Nanobody design against a RelE/ParE family toxin

The target is a bacterial RelE/ParE family toxin from a type II toxin-antitoxin system.

Target sequence: MLSETFEVQFTDEAIANYDRLDADMKRRVNTALNTLVNNPLFGPNITKLHGRYAGLYRYRVGRYRIIYRIDKQHRKCIIRGIRTRGKAYAP

Starting nanobody, numbered sequentially along its chain: EVQLVESGGGLVQPGGSLRLSCAASGGRLLFMPVGWFRQAPGKEREFVAAINPILGNIAYADSVKGRFTISADNSKNTAYLQMNSLKPEDTAVYYCAKVGALGASDWGQGTLVTVSS

Structure prediction before any mutation:
């Protein structure tokens, strides 16, 4: 488990976003993170972002979006934010 | 950076139990994998157990499976190692550390566990 999957790392902003979630949404986000560590590139809830958000990905969890980037070299999935779809791309 | 402090070590008879604690400050355990390692006199430090609290993934060394249980209490920012059915060969200094893709870091100072009659 500590060798071939991606490591999840949170930015300070993503930690603050996570803390504001209720318990049910936290559990759902944790399940989503388990999916991401096995394959952060492709999946039914994953969208690669383009334009001014190039380099980022979005994972849908109900009304929330997990915004992340992938550091393939270090095998890290860096969570940039967890926000509602109307606010998902705010800095 | 996170600082990790181990506690709960002591002298215990074979077959006994101890619960080790790994208290964190300067960072949140919920967002990082943490592991327990041990070093017996004259031996190299060896892996014991690890937990990723947010993902729920847990791993154990074969030598401790079924006897040791790793857990985390996010409200106390503390990881635990419950050690049951202790044997003399479990005698070691136990360390907790942050575990990442590149290995273990941010080591604590260690807590001595002695299993002896």
């Amino acid at each position: 488990m500590l060798s071939e999957t991606f490591e999840v790392q949170f930015t300070d902003e993503a930690i603050a976003n996570y803390d504001r979630l209720d318990a049910d949404m936290k559990r759902r986000v944790n399940t989503a993170l388990n999916t991401l560590v096995n394959n952060p590139l492709f999946g039914p809830n994953i969208t690669k972002l383009h334009g001014r958000y190039a380099g980022l990905y979005r994972y849908r969890v109900g009304r929330y979006r997990i915004i992340y980037r992938i550091d393939k070299q270090h095998r890290k999935c860096i969570i940039r934010g967890i926000r509602t779809r109307g606010k998902a791309y705010a800095p | 950076e996170v600082q990790l402090v181990e506690s709960g070590g002591g002298l215990v008879q074979p077959g006994g139990s101890l619960r080790l604690s790994c208290a964190a400050s300067g960072g949140r355990l919920l967002f990082m994998p943490v592991g327990w390692f041990r070093q017996a006199p004259g031996k190299e430090r060896e892996f014991v157990a690890a937990i990723n609290p947010i993902l729920g993934n847990i791993a154990y060394a074969d030598s401790v499976k079924g006897r040791f249980t790793i857990s985390a209490d996010n409200s106390k920012n503390t990881a635990y190692l419950q050690m049951n059915s202790l044997k003399p060969e479990d005698t070691a200094v136990y360390y907790c550390a942050k575990v990442g893709a590149l290995g273990a870091s941010d080591w604590g100072q260690g807590t001595l566990v002695t299993v002896s009659s």

Nothing here has been tested at the bench, and all structures and effects on binding are computed predictions.

The first variant puts lysine in place of Phe31, in the binder's CDR1, and predicted binding is reduced. The phenylalanine rests against the target's Phe10, Ile15 and Tyr18, whereas the lysine variant cannot be placed reliably. A charged amine probably suits this nonpolar patch poorly. The starting sequence remains the working design.

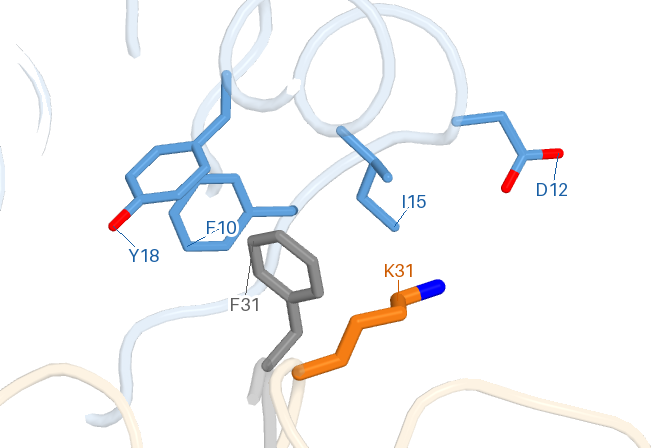
Lysine in place of Phe31, laid onto the earlier pose near the target's Phe10, Ile15 and Tyr18, with the old side chain gray, the new one orange and target residues blue. In every panel, a dashed line is a polar contact in that particular model; the text follows the consensus of the predictions, so the two can differ.

Phenylalanine in place of Leu55, in CDR2, reduces predicted binding. The leucine lies against Leu33, Asn34 and Val37 on a target helix, and its backbone hydrogen-bonds to Asn34. The variant has no dependable pose, perhaps because a larger, rigid ring fits this surface less well. Leu55 stays.

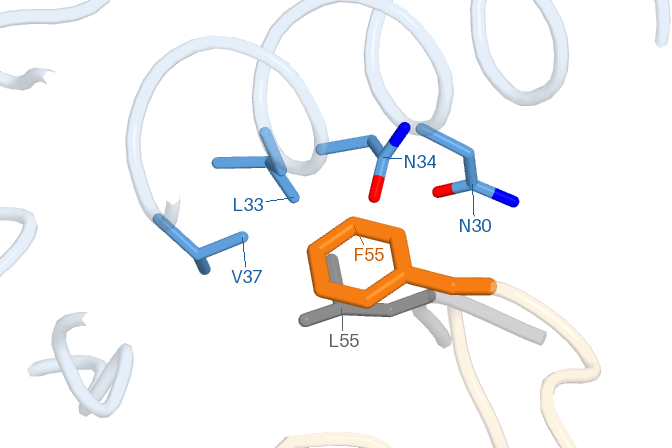
Phenylalanine in place of Leu55, beside the target's Asn30, Leu33, Asn34 and Val37.

With leucine in place of Phe31 and tyrosine in place of Ile54, in CDR2, predicted binding is reduced. Both original residues touch the target's Phe10 and Tyr18, while Ile54 also reaches Leu33 and makes a backbone hydrogen bond to Asn30. The variant's placement is uncertain. Losing a ring at 31 could leave a gap and adding one at 54 could cause crowding, but the effects cannot be separated. Neither substitution is kept.

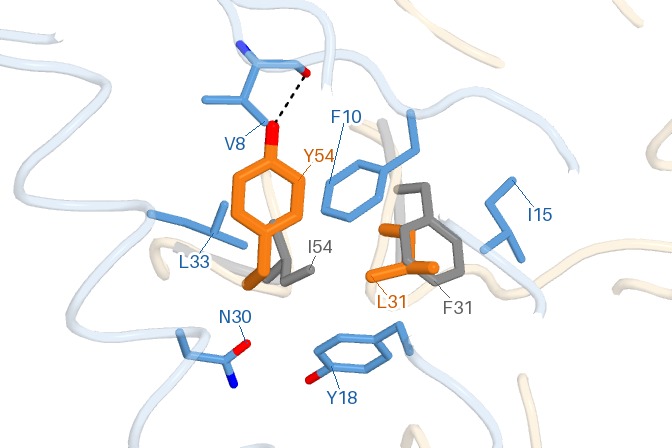
Tyrosine in place of Ile54 and leucine in place of Phe31, with the target's Phe10, Ile15, Tyr18, Asn30 and Leu33.

The next variant has valine in place of Arg28, in CDR1, and serine in place of Gly100, in CDR3. Predicted binding is reduced. Arg28 forms a salt bridge with the target's Asp19, which valine cannot do, while Gly100 only grazes Glu7. The missing charge is a plausible cause, though with two substitutions and no trustworthy pose it is unproven. Both are set aside.

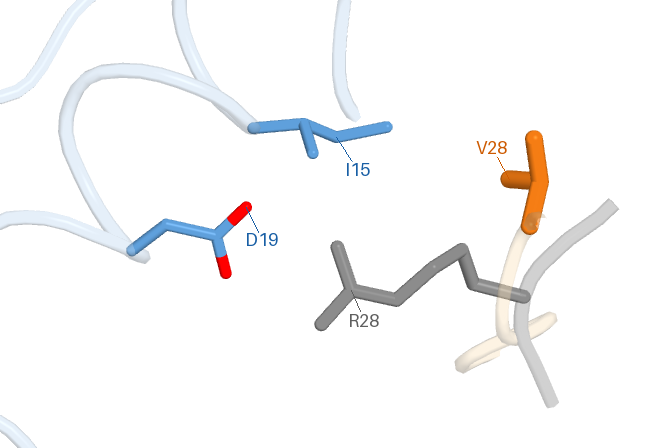
Valine in place of Arg28, laid onto the earlier pose near the target's Ile15 and Asp19.

Arginine in place of Asn57, in CDR2, greatly improves predicted binding. The asparagine sits against the target's Met1, whereas the arginine hydrogen-bonds to Asn34, and the binder shifts on the target. A long side chain tipped with hydrogen-bond donors seems well suited here, although the shift means the gain may extend beyond that one bond. This variant becomes the working design.

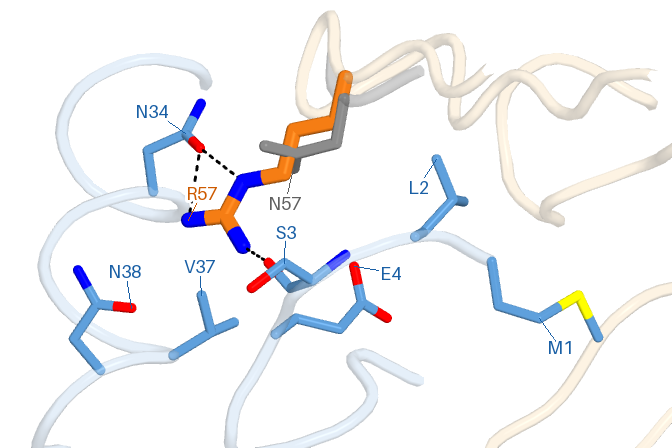
Arginine in place of Asn57, with the target's Met1 to Glu4, Asn34, Val37 and Asn38.

Tyrosine in place of Phe31 leaves predicted binding greatly reduced. The phenylalanine's fit against the target's Phe10, Ile15 and Tyr18 gives way to an unresolved pose. Since tyrosine adds only a hydroxyl, the patch may lack either room or a polar partner for it. Phe31 is retained.

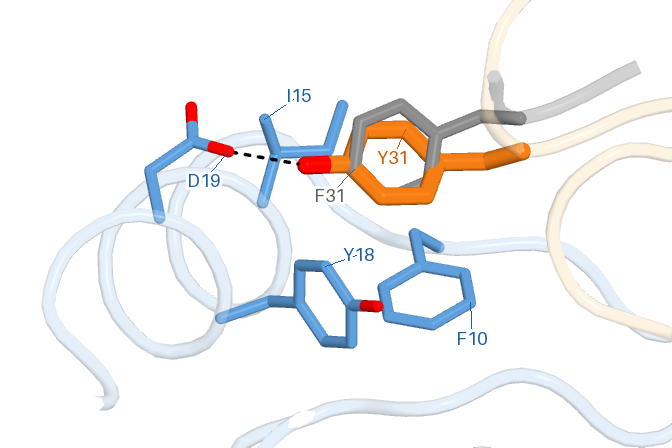
Tyrosine in place of Phe31, near the target's Phe10, Ile15, Tyr18 and Asp19.

With aspartate in place of Gly100, predicted binding is essentially unchanged. Like the glycine, the aspartate only brushes the target's Glu7, which may be why the like charges carry no evident cost. The binder's Arg57 gains a hydrogen bond to the backbone of the target's Asn34, without a net benefit. The working design keeps glycine.

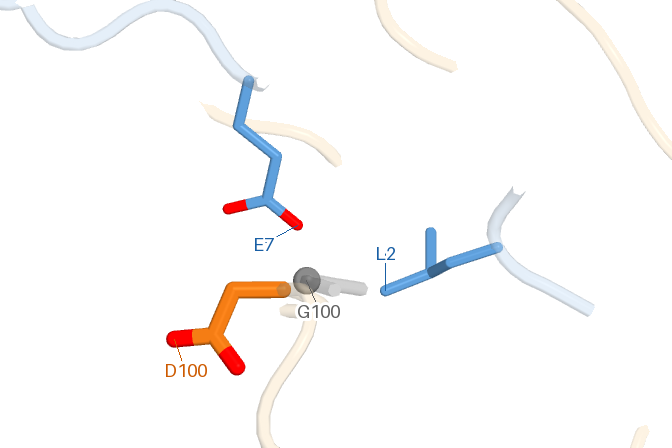
Aspartate in place of Gly100, near the target's Leu2 and Glu7.

Serine in place of Arg57 reduces predicted binding. The hydrogen bond to the target's Asn34 is exchanged for one to Glu4. The binder's Leu55 also picks up Glu4, while its Ala59 loses touch with Met1. Serine is probably too short to match arginine's reach, and the new contacts do not appear to compensate. Arg57 stays.

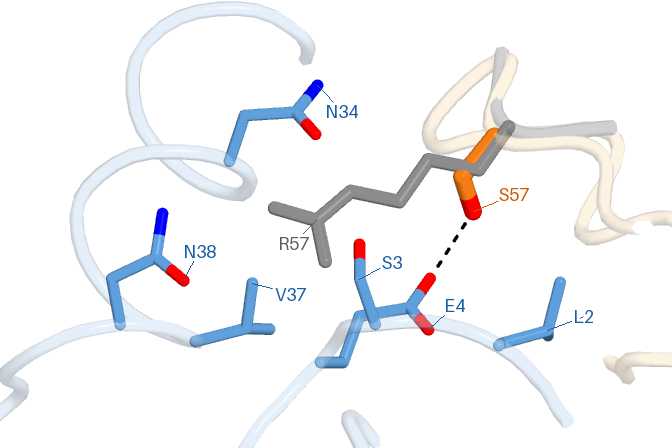
Serine in place of Arg57, with the target's Leu2, Ser3, Glu4, Asn34, Val37 and Asn38.

Two CDR2 substitutions come together, leucine in place of Ile54 and glycine in place of Ala59, and predicted binding is improved. Leu54 keeps the target's Phe10 and Tyr18, trades Leu33 for Asn30, and makes a backbone hydrogen bond to Asn30 that Ile54 lacks in the working design. Gly59 largely gives up the alanine's contact with Met1 and Leu2, while Leu102 in CDR3 comes to rest on the target's His74 and Arg75. The binder may be settling more comfortably, but neither substitution can be credited alone. Both enter the working design.

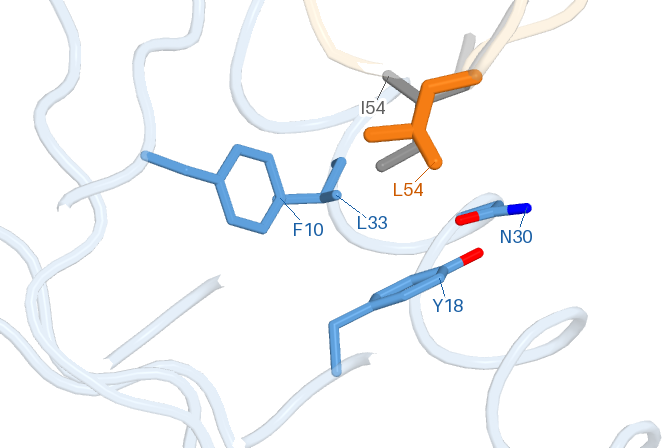
Leucine in place of Ile54, against the target's Phe10, Tyr18, Asn30 and Leu33.

Predicted binding is sharply reduced by proline in place of Leu54. The leucine contacts the target's Phe10, Tyr18 and Asn30, but the proline variant finds no convincing position. Proline has less reach, constrains the loop and lacks a backbone NH, so it could disturb both the packing and the hydrogen bond to Asn30. It is not adopted.

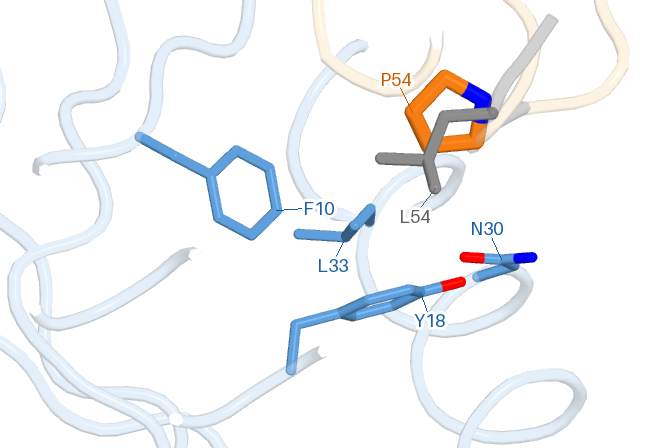
Proline in place of Leu54, near the target's Phe10, Tyr18, Asn30 and Leu33.

Threonine in place of Arg28 reduces predicted binding. The salt bridge to the target's Asp19 disappears, and the short, neutral threonine makes no lasting contact of its own. Because this substitution comes alone, it supports the earlier inference that the charge pair matters. Arg28 is kept.

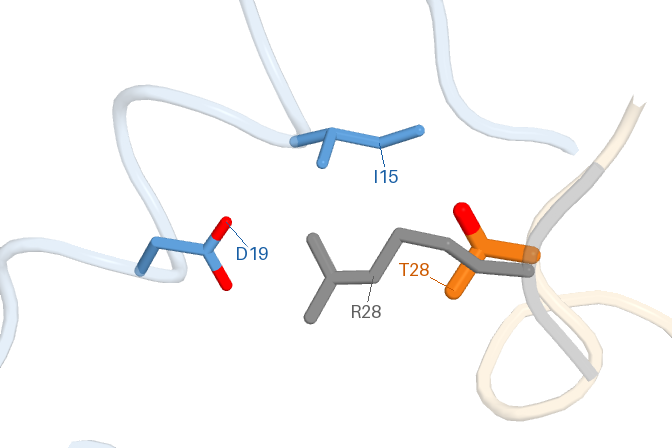
Threonine in place of Arg28, near the target's Ile15 and Asp19.

Combining tyrosine in place of Phe31 with tyrosine in place of Val99, in CDR3, greatly reduces predicted binding. In the working design Phe31 meets the target's Phe10, Ile15 and Tyr18, and Val99 touches Met1. The variant's pose is too uncertain to interpret. Tyr31 alone already carries a large penalty, so little can be learned about position 99. Neither is carried forward.

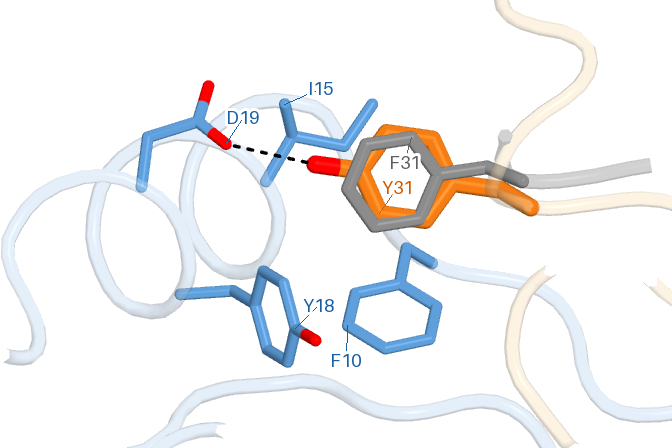
Tyrosine in place of Phe31 within the double substitution, beside the target's Phe10, Ile15, Tyr18 and Asp19.

With histidine in place of Leu54, predicted binding is greatly reduced. The leucine's contacts with the target's Phe10, Tyr18 and Asn30 have no reliable counterpart in the variant. A flat, polar ring probably fits beside these aromatics less well than a branched aliphatic chain, which is also consistent with the earlier variant containing Tyr54. Leu54 remains.

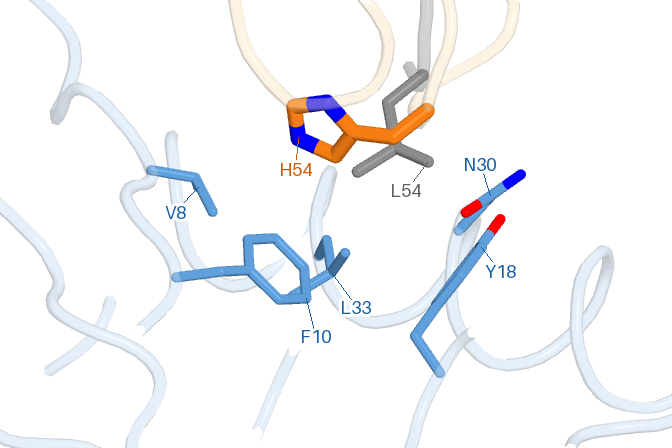
Histidine in place of Leu54, near the target's Val8, Phe10, Tyr18, Asn30 and Leu33.

Alanine in place of Pro33, in CDR1, improves predicted binding. The proline presses on the target's Leu2, which the alanine hardly reaches, so the contacts do not explain the gain. Alanine might relax the loop or leave more room for the target's N-terminus. This variant becomes the working design.

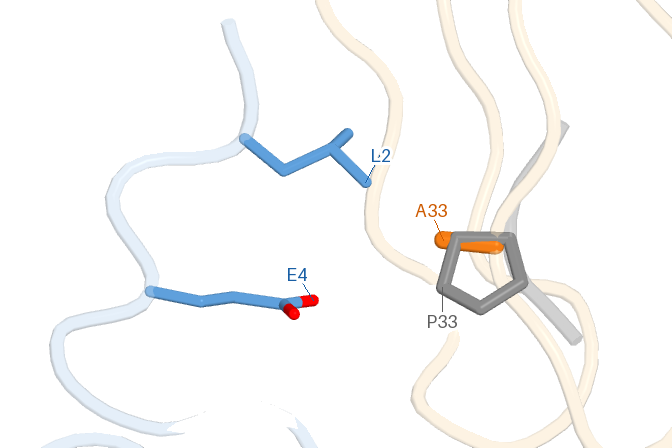
Alanine in place of Pro33, near the target's Leu2 and Glu4.

Histidine in place of Leu54 is tried again, now alongside Ala33, and predicted binding is greatly reduced. The leucine's packing on the target's Phe10, Tyr18 and Asn30 again gives way to an uncertain placement. The apparent mismatch holds with either residue at position 33, and leucine is retained.

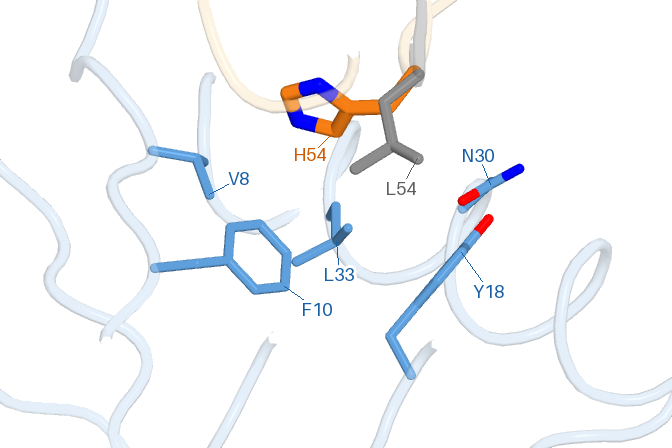
Histidine in place of Leu54 in the Ala33 design, with the target's Val8, Phe10, Tyr18, Asn30 and Leu33.

Tyrosine in place of Arg57 brings a large reduction in predicted binding. In the current working design, the arginine hydrogen-bonds to the backbone of the target's Leu2 and Ser3, lies along Glu4 and bonds to Asn34. Tyrosine keeps only the Asn34 bond. Elsewhere, the binder's Phe37 and Phe47 lose Met1 and its Ala50 loses Leu2, while Leu54 gains Leu33 and Ala101 gains a backbone hydrogen bond to Glu7. Reaching Asn34 is evidently not enough, and arginine's advantage probably lies in holding the target's N-terminus as well. Arg57 stays.

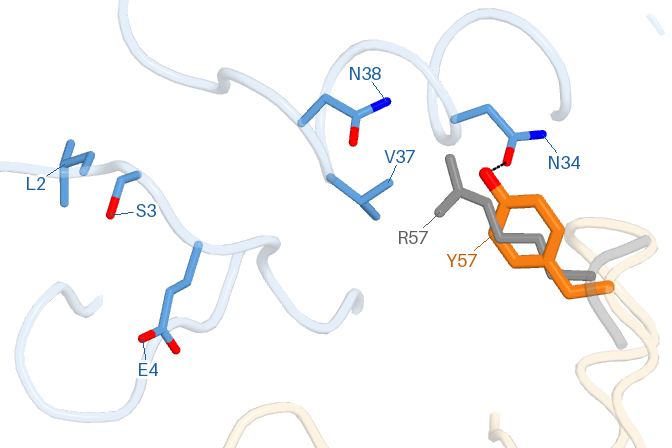
Tyrosine in place of Arg57, with the target's Leu2, Ser3, Glu4, Asn34, Val37 and Asn38.

The best design overall differs from the start by Ala33, Leu54, Arg57 and Gly59. Its predicted binding is greatly improved, and its interface is modelled with confidence.

Final sequence: EVQLVESGGGLVQPGGSLRLSCAASGGRLLFMAVGWFRQAPGKEREFVAAINPLLGRIGYADSVKGRFTISADNSKNTAYLQMNSLKPEDTAVYYCAKVGALGASDWGQGTLVTVSS

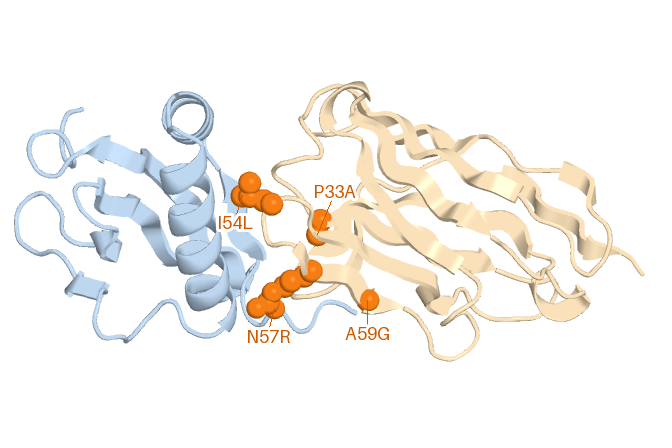
The final complex, with the target pale blue, the binder pale orange and the side chains that differ from the start as orange spheres.

Against this target, the predictions favor closely fitted nonpolar side chains at the center of the interface: phenylalanine at binder position 31 for the target's Phe10, Ile15 and Tyr18, leucine at 54 for Phe10, Tyr18 and Asn30, and leucine at 55 for Leu33, Asn34 and Val37. The backbone at 54 and 55 also hydrogen-bonds to Asn30 and Asn34. Two arginines are preferred, one at 28 to pair with the target's Asp19 and one at 57 to link its N-terminus with Asn34.

Alanine is favored over proline at 33, while Gly59 is supported only together with Leu54. The modelled interface also uses the binder's Phe37, Phe47 and Val99 against Met1, Ala50 against Leu2, Asn52 against Glu4, Ala101 against Phe6, and Leu102 against His74 and Arg75, though none of these is tested alone. Position 100 tolerates aspartate without benefit. The predictions argue against lysine or tyrosine at 31, proline or histidine at 54, phenylalanine at 55, and giving up either arginine.